Target, an LtfC/p132/Gp6 beta-sandwich domain-containing protein from Nocardiaceae: MKSYGLGWSPHRNHINLYTGADWILERTNPDGIFPPGTSIEIKWENGQTWPGSIDGDTVSWRVESATVALVPDQTEFTIWVRYPNAETSTTDDYPWIIGAARYQK

Starting antibody Fv: VH: QVQLVQSGAEVKKPGASVKVSCKGSGYTFINTDMHWVRQAPGQRLEWIGEIDPEDGETKYNQKFKGRVTLTVDISASTAYMELSSLRSEDTAVYYCARGPPPFGPGPNGVIWGQGTLVTVSS VL: DVVMTQSPLSLPVTPGEPASISCRSSQSLDDFDGYRFLNWYLQKPGQSPQLLIYGHSNRASGVPDRFSGSGSGTDFTLKISRVEAEDVGVYYCMQDSEDTLTFGQGTKVEIK

In silico complex, binder last:
């Protein structure tokens, strides 16, 4: 949770994966409940998409091991946060995290 | 609604210290960093430093050379900036500002306090 | 420290006319992915600063589309396509690519 300054920029990190294991992540919005219609999803460069489940102020993933197996080591990803924008009838899209898969031994 | 509310104006003599408070509400205080920025009359904005409320880690602008201390009181959702050995050049409006949440700026984005005028005069 | 230099420092404008503000940094603000750590702030008279543009070209929430940012490397520009009376104030560029944040001198925009 280190500084993004007084602007904003994507965070750089890995998604750590284990062969044969499910992948589970949970994150809480410090501003409370996500606006209705918000989506958060992991977009892998190999075409896989892991949508997050939003409940109130929390986004979570439970990705079954068979689905995890479709993502090779070092595959790049972006986790996109998309807020509804009623003025434009579109979304405001933020690349929250950018990185690559890293399989653990 | 996310808000930062600062303590009131202060008048100090040279050599004294001042402690400005900044109370956050409407968000989880420990999940975003708190910044302090000042603006002397007619001058540009000047970054003082930042604190991570979760672990108390700080970064300071070296210009202040150990005269500034940033602290937090997590139970009160309040950040403090203390500036010591005051000089007339320290006369400024002091702002607290919350950095954006990790999920992008979103509807709340970066939030600034209302500012606290600190006047240093002999 | 990264030095931020704005021009002009004063910009009287006629309502309805465009305005352009330049900002130069002492070192590149580019990320290796093409992201640029250049932000624009507006401080309206008697108010706290407010984020206008982040990442050189992205409008913050609620900012009208008459505001646009552009640039790369060390040279950045803020444009207002049609200045309105509510746009008066001091515009600052700010960089957050390093451990310290630095602001430009400010450009005072006022109606002539």
């Amino acid at each position: 949770m280190k500084s993004y300054g007084l602007g904003w920029s994507p965070h750089r990190n890995h998604i750590n994966l284990y062969t044969g294991a499910d992948w589970i992540l949970e994150r809480t919005n410090p501003d409370g409940i996500f606006p209705p219609g918000t989506s958060i999803e992991i977009k892998w460069e190999n075409g896989q998409t892991w949508p997050g489940s939003i409940d109130g102020d929390t986004v979570s993933w439970r990705v079954e091991s068979a689905t995890v197996a479709l993502v090779p080591d070092q595959t790049e990803f972006t986790i996109w946060v998309r807020y509804p924008n009623a003025e434009t009838s579109t979304t405001d899209d933020y690349p929250w995290i950018i990185g690559a898969a890293r399989y653990q031994k | 609604q996310v808000q930062l509310v600062q303590s009131g104006a202060e008048v100090k003599k040279p050599g004294a210290s001042v402690k400005v408070s900044c109370k956050g509400s409407g968000y989880t205080f420990i999940n975003t960093d708190m910044h302090w920025v000042r603006q002397a009359p007619g001058q540009r904005l000047e970054w003082i430093g930042e604190i991570d409320p979760e672990d108390g880690e700080t970064k300071y602008n070296q210009k202040f050379k150990g005269r500034v201390t940033l602290t937090v009181d997590i139970s009160a959702s309040t950040a403090y900036m203390e500036l010591s050995s005051l000089r007339s050049e320290d006369t400024a409006v002091y702002y607290c500002a919350r950095g954006p949440p990790p999920f992008g700026p979103g509807p709340n984005g970066v939030i600034w306090g209302q500012g606290t005028l600190v006047t240093v005069s002999s | 420290d990264v030095v931020m230099t704005q021009s002009p420092l004063s910009l009287p404008v006629t309502p309805g006319e465009p305005a352009s503000i330049s900002c130069r940094s002492s070192q590149s603000l580019d990320d290796f992915d093409g992201y640029r750590f250049l932000n624009w702030y507006l401080q309206k008279p008697g108010q706290s600063p407010q984020l206008l543009i982040y990442g050189h070209s992205n409008r913050a929430s609620g900012v009208p589309d008459r505001f646009s940012g552009s640039g790369s490397g060390t040279d950045f520009t803020l444009k207002i396509s049609r200045v309105e009376a509510e746009d008066v104030g001091v515009y600052y560029c700010m960089q957050d690519s390093e451990d310290t944040l630095t602001f430009g001198q400010g450009t005072k925009v006022e109606i002539k």

The site includes the target's N-terminal loop through R12, its R27 to P35 segment, and strand residues such as V81, Y83, Y94 and W96. Antibody residues are marked heavy or light, and each chain is numbered sequentially. The structures and binding effects described here may be plausible, but all are computed rather than measured. Each variant is built on the baseline, the best design so far.

## Variant 1

Q: Heavy G99 grazes target G5 and L6, and heavy P100 rests on target Y4 and W8. What does heavy G99M/P100F, in CDR-H3, do?

A: It is predicted to diminish binding. No reliable pose emerges, though two larger side chains may crowd the target's N-terminal loop.

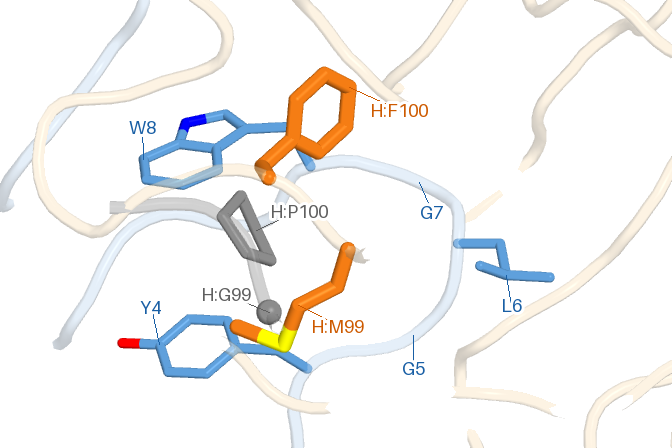
Heavy G99M/P100F beside target Y4 to W8, with old side chains gray, new ones orange and target residues blue. These views use one predicted model apiece and draw its polar contacts as dashes; the text goes by what most predictions agree on, which may be fewer bonds.

## Variant 2

Q: Light F32 has no steady partner, while light L101 contacts target G5 and L6. How does light F32S/L101Q compare?

A: Predicted binding is about the same, and the baseline stays. The glutamine still meets target G5 and hydrogen-bonds to the target L6 backbone. Heavy A97 loses contact with that leucine, so gains and losses may cancel.

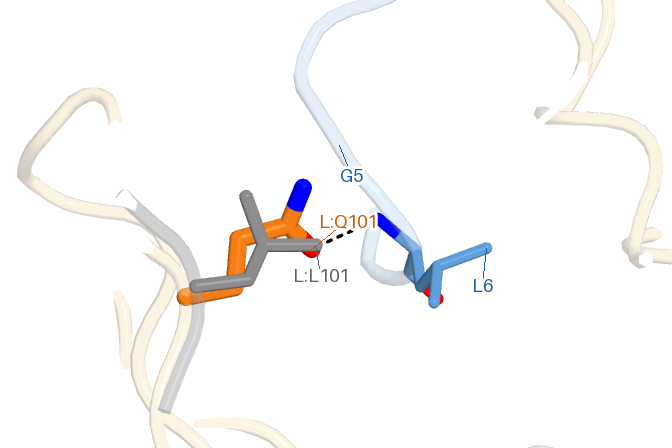
Light L101Q beside target G5 and L6.

## Variant 3

Q: Heavy R98 forms a salt bridge with target D31, as light D33 does with target R12. What follows from heavy R98Y with light D33N?

A: The pair is predicted to destabilize the complex greatly. Its geometry is uncertain, but removing the charges behind both salt bridges is a likely cause.

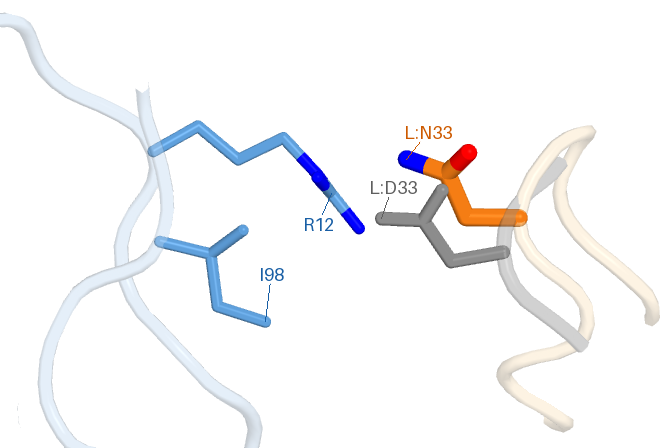
Light D33N, overlaid on the baseline pose, with target R12 and I98.

## Variant 4

Q: Heavy N31 lies against target P30, and heavy G99 skims target G5 and L6. What about heavy N31Y/G99S?

A: This variant is predicted to bind more tightly and becomes the baseline. The tyrosine covers target T28 and P30, while the serine hydrogen-bonds to the backbone of target Y4 and G5. Heavy P101 and P102 gain backbone hydrogen bonds to target W8, although heavy D52 loses its salt bridge to target K2. Broader packing, a well-placed hydroxyl or both could be responsible.

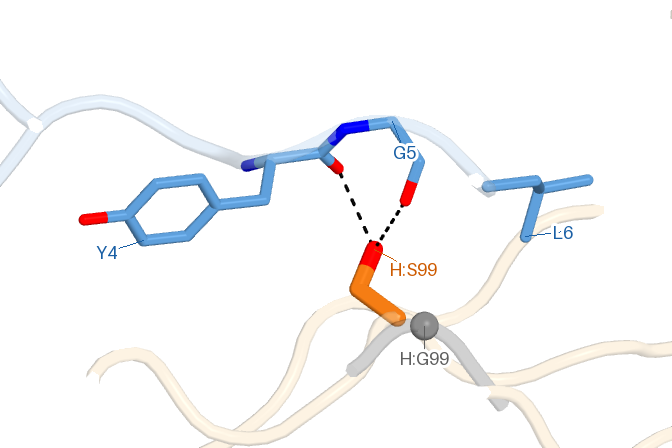
Heavy G99S beside target Y4, G5 and L6.

## Variant 5

Q: Heavy S99 now bonds to the backbone of target Y4 and G5, and heavy G104 brushes target W8, Y83 and Y94. How does heavy S99D/G104N fare?

A: It is expected to be a much weaker binder, with no dependable pose. Aspartate cannot donate a hydrogen bond as serine's hydroxyl does, and the loop may also need glycine's flexibility.

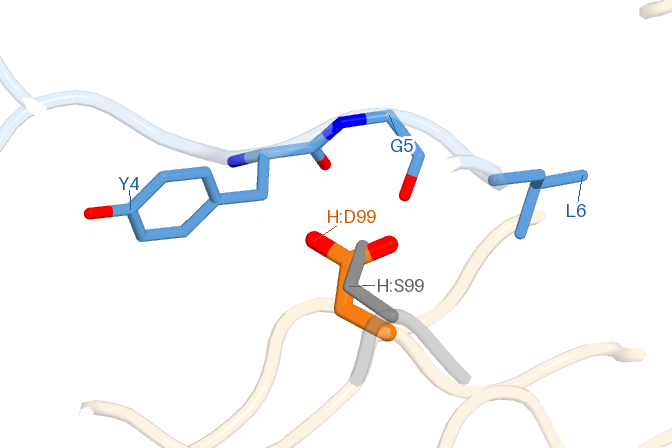
Heavy S99D, overlaid on the baseline pose, with target Y4, G5 and L6.

## Variant 6

Q: Heavy Y27 makes marginal contact with target P30 and D31, as light F32 now does with target R12. What does heavy Y27I with light F32S do?

A: The combination is predicted to boost binding and is carried forward. The isoleucine stays marginal, and the serine has no steady partner. Nearby, heavy I30 gains target P30, and heavy Y31 trades it for target R27. CDR-H1 may settle differently, but the contacts offer no clear explanation.

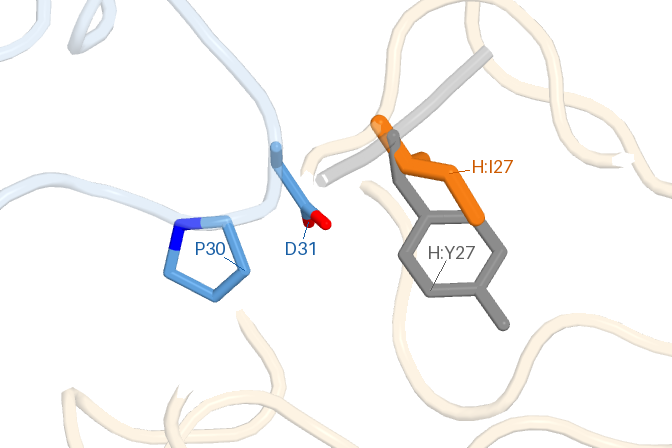
Heavy Y27I beside target P30 and D31.

## Variant 7

Q: Heavy F103 nestles among target R27 to P30, F34, V81 and W96, while heavy N108 hydrogen-bonds to target D31. What happens with heavy F103I/N108D?

A: The variant is predicted to bind far more weakly and cannot be placed reliably. Isoleucine may underfill the ring's pocket, and the new aspartate may repel target D31.

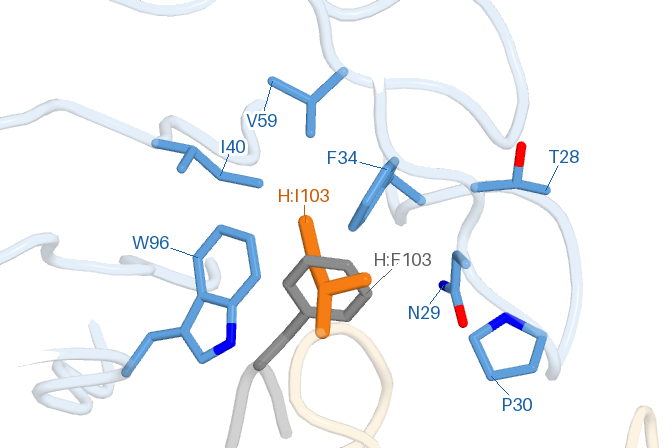
Heavy F103I among target T28 to P30, F34, I40, V59 and W96.

## Variant 8

Q: Heavy F103 occupies that largely hydrophobic pocket, and heavy V110 touches target L6. How does heavy F103W/V110M compare?

A: These mutations are predicted to diminish binding sharply. Tryptophan keeps target T28, P30 and W96 but loses the rest of the pocket, while methionine reaches target L6 and G7. The larger ring may not seat fully, though methionine could share the blame.

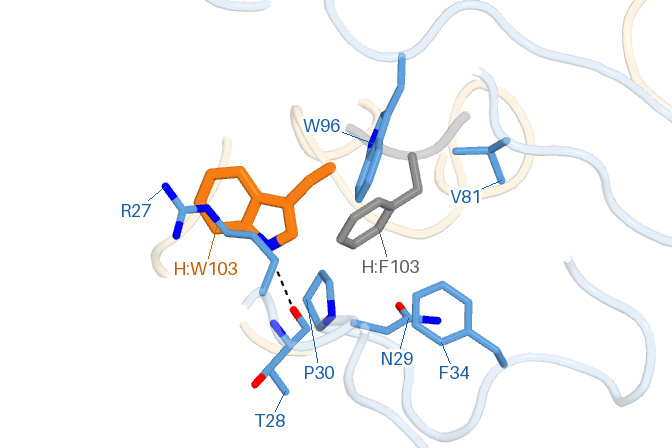
Heavy F103W with target R27 to P30, F34, V81 and W96.

## Variant 9

Q: Along the loop from heavy F103 and its pocket, heavy G106 grazes target Y83 and Y94. What does heavy F103D/G106S do?

A: It is predicted to destabilize the complex severely. The pose shifts, leaving the aspartate only faintly touching target R27 and W96. The serine hydrogen-bonds to target D31 and, through its backbone, target Y83, which probably cannot replace the lost aromatic packing.

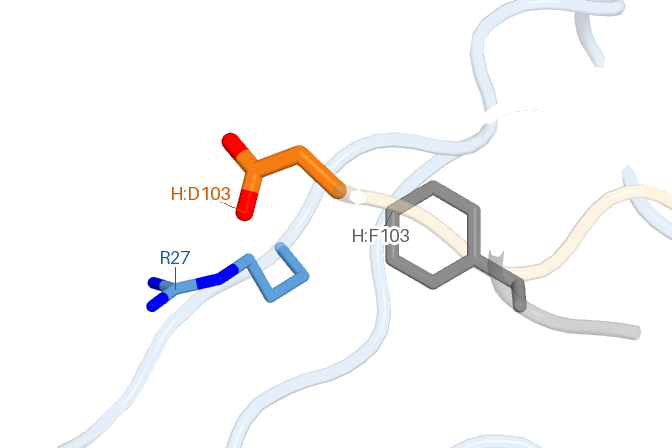
Heavy F103D near target R27, with the baseline overlaid on the variant's pose.

## Variant 10

Q: Light F37 leans on target S9, and heavy F103 sits in the pocket by target F34 and W96. What about heavy F103D with light F37Y?

A: This is expected to be a far weaker binder. No trustworthy pose is available, but exchanging a pocket-filling ring for a charge is probably costly. The tyrosine's own effect is unknown.

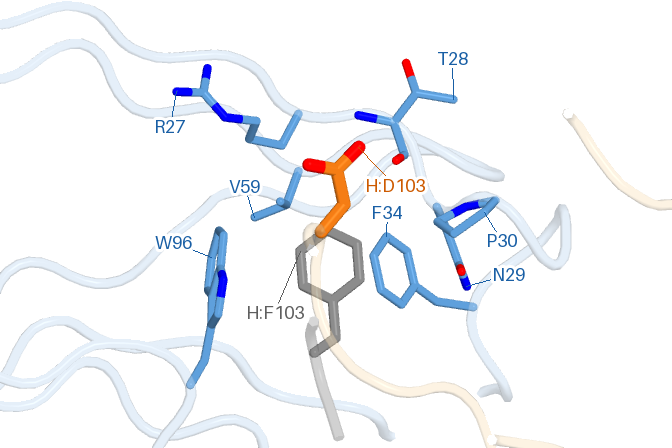
Heavy F103D, overlaid on the baseline pose, with target R27 to P30, F34, V59 and W96.

## Variant 11

Q: Heavy P101 contacts target P30 and bonds through its backbone to target W8, while heavy I111 skims target D31. How does heavy P101F/I111R fare?

A: The pair is predicted to diminish binding greatly, and the new contacts are uncertain. Arginine might suit a nearby aspartate, but added bulk or the loss of proline's rigidity could distort CDR-H3.

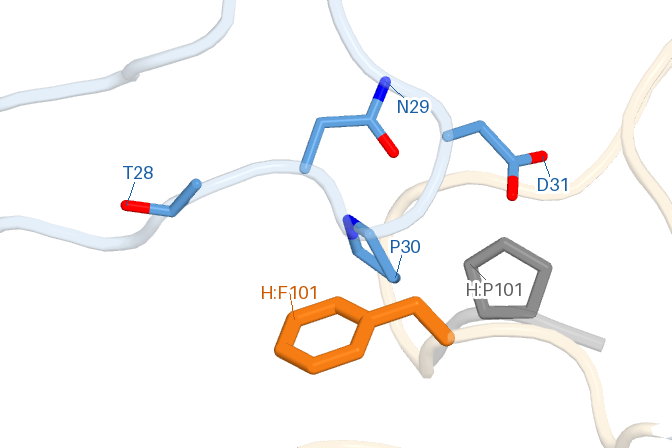
Heavy P101F, overlaid on the baseline pose, with target T28 to D31.

## Variant 12

Q: Heavy A97 meets target L6, and heavy F103 fills its pocket beside target W96. What follows from heavy A97Y/F103Q?

A: The variant is predicted to bind much more weakly and has no settled pose. Tyrosine may crowd target L6, and polar glutamine probably suits the pocket poorly.

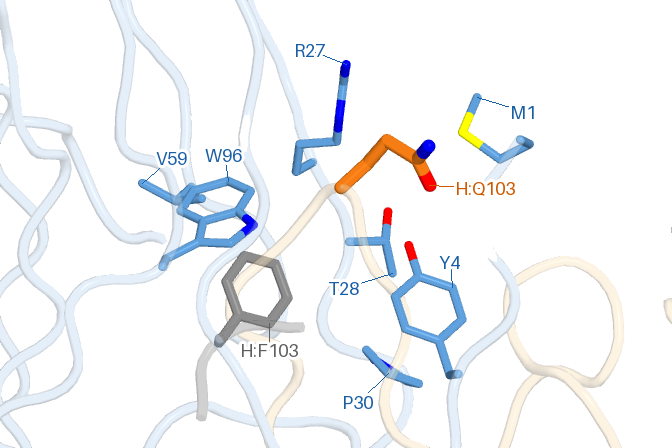
Heavy F103Q, overlaid on the baseline pose, with target residues including R27, T28, P30 and W96.

## Variant 13

Q: Heavy I27 brushes target P30 and D31, and heavy F103 lies in the pocket bordered by target R27. What does heavy I27Y/F103D do?

A: It is predicted to destabilize the complex greatly. The restored tyrosine remains peripheral. The aspartate forms a salt bridge with target R27 and a hydrogen bond to target H11, but the ring's hydrophobic contacts are gone. Even with polar partners, it seems a poor substitute, though the reversion may contribute.

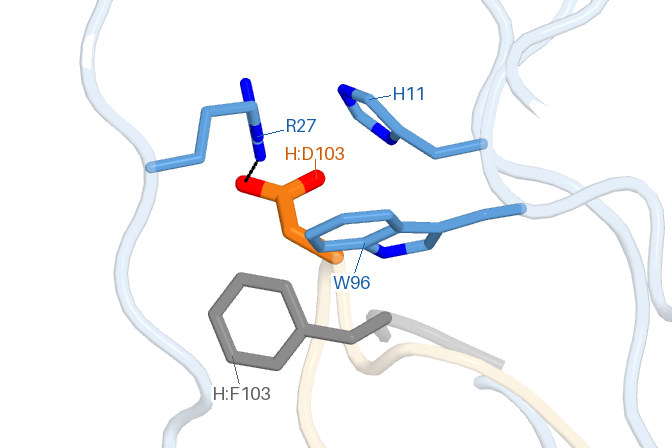
Heavy F103D with target H11, R27 and W96, the baseline overlaid on the variant's pose.

## Variant 14

Q: Light D33 forms a salt bridge with target R12. Light Y35 rests on target S9 and P10 and hydrogen-bonds to the target W8 backbone. How does light D33E/Y35D compare?

A: It is expected to be a stronger binder and becomes the baseline. Light D35 takes over the salt bridge, while light E33 lies against target R12. This more acidic CDR-L1 may complement the arginine well enough to outweigh the tyrosine's lost contacts.

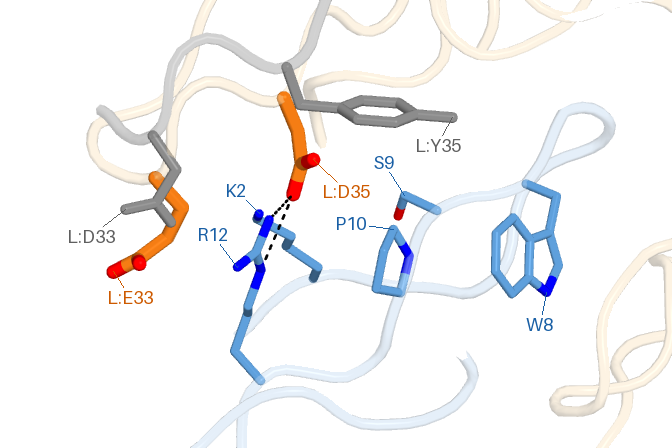
Light D33E/Y35D with target K2, W8, S9, P10 and R12.

## Variant 15

Q: Heavy G104 lightly contacts target W8, Y83 and Y94, and light G55 grazes target W8. What happens with heavy G104L and light G55R?

A: Together they are predicted to diminish binding sharply, so the baseline stays. The pose is unresolved, but either large side chain could crowd the space around target W8.

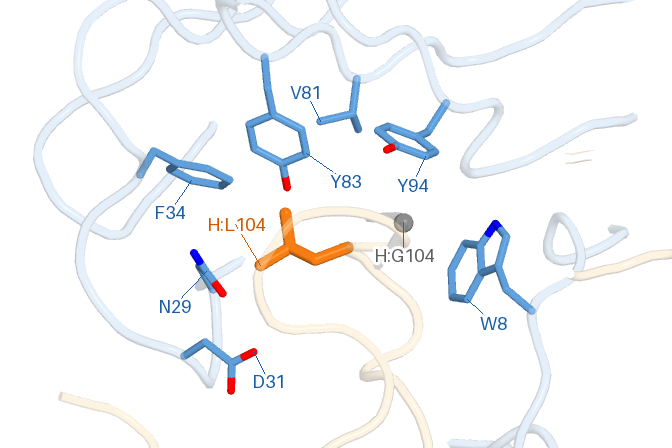
Heavy G104L with target residues including W8, F34, Y83 and Y94.

## The resulting design

Variant 14 is the best overall and is predicted to bind far more tightly than the start, with a confidently modelled interface. It carries heavy Y27I/N31Y/G99S and light F32S/D33E/Y35D.

Its sequence: VH: QVQLVQSGAEVKKPGASVKVSCKGSGITFIYTDMHWVRQAPGQRLEWIGEIDPEDGETKYNQKFKGRVTLTVDISASTAYMELSSLRSEDTAVYYCARSPPPFGPGPNGVIWGQGTLVTVSS VL: DVVMTQSPLSLPVTPGEPASISCRSSQSLDDSEGDRFLNWYLQKPGQSPQLLIYGHSNRASGVPDRFSGSGSGTDFTLKISRVEAEDVGVYYCMQDSEDTLTFGQGTKVEIK

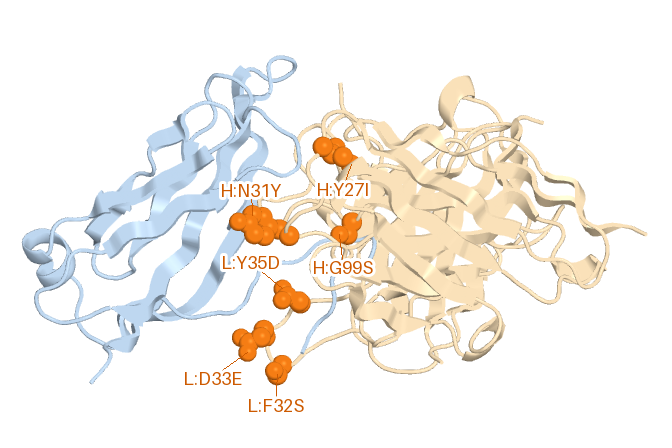
The final complex, with the target pale blue, the antibody pale orange and side chains that differ from the start as orange spheres.

## What this target wants

Because the mutations come in pairs, preferences at single positions are inferences. The predictions most consistently favor phenylalanine at heavy 103, among target R27 to P30, F34, V81 and W96, presented by a proline- and glycine-rich loop. They also favor keeping the hydrophobic enclosure of target L6, formed by heavy A97, V110 and W112 with light M94 and L101.

Around these anchors, the favored design has a small, neutral serine at heavy 99 beside target Y4, and tyrosine at heavy 31 against target R27. Heavy R98 and N108 supply a positive charge and a hydrogen bond for target D31, while acidic residues at light 33 and 35 face target R12.

The predictions disfavor variants that put an aliphatic, polar, acidic or larger aromatic residue at heavy 103, replace the partners of target D31, or add bulk or charge at heavy 97, 99 to 101 and 104.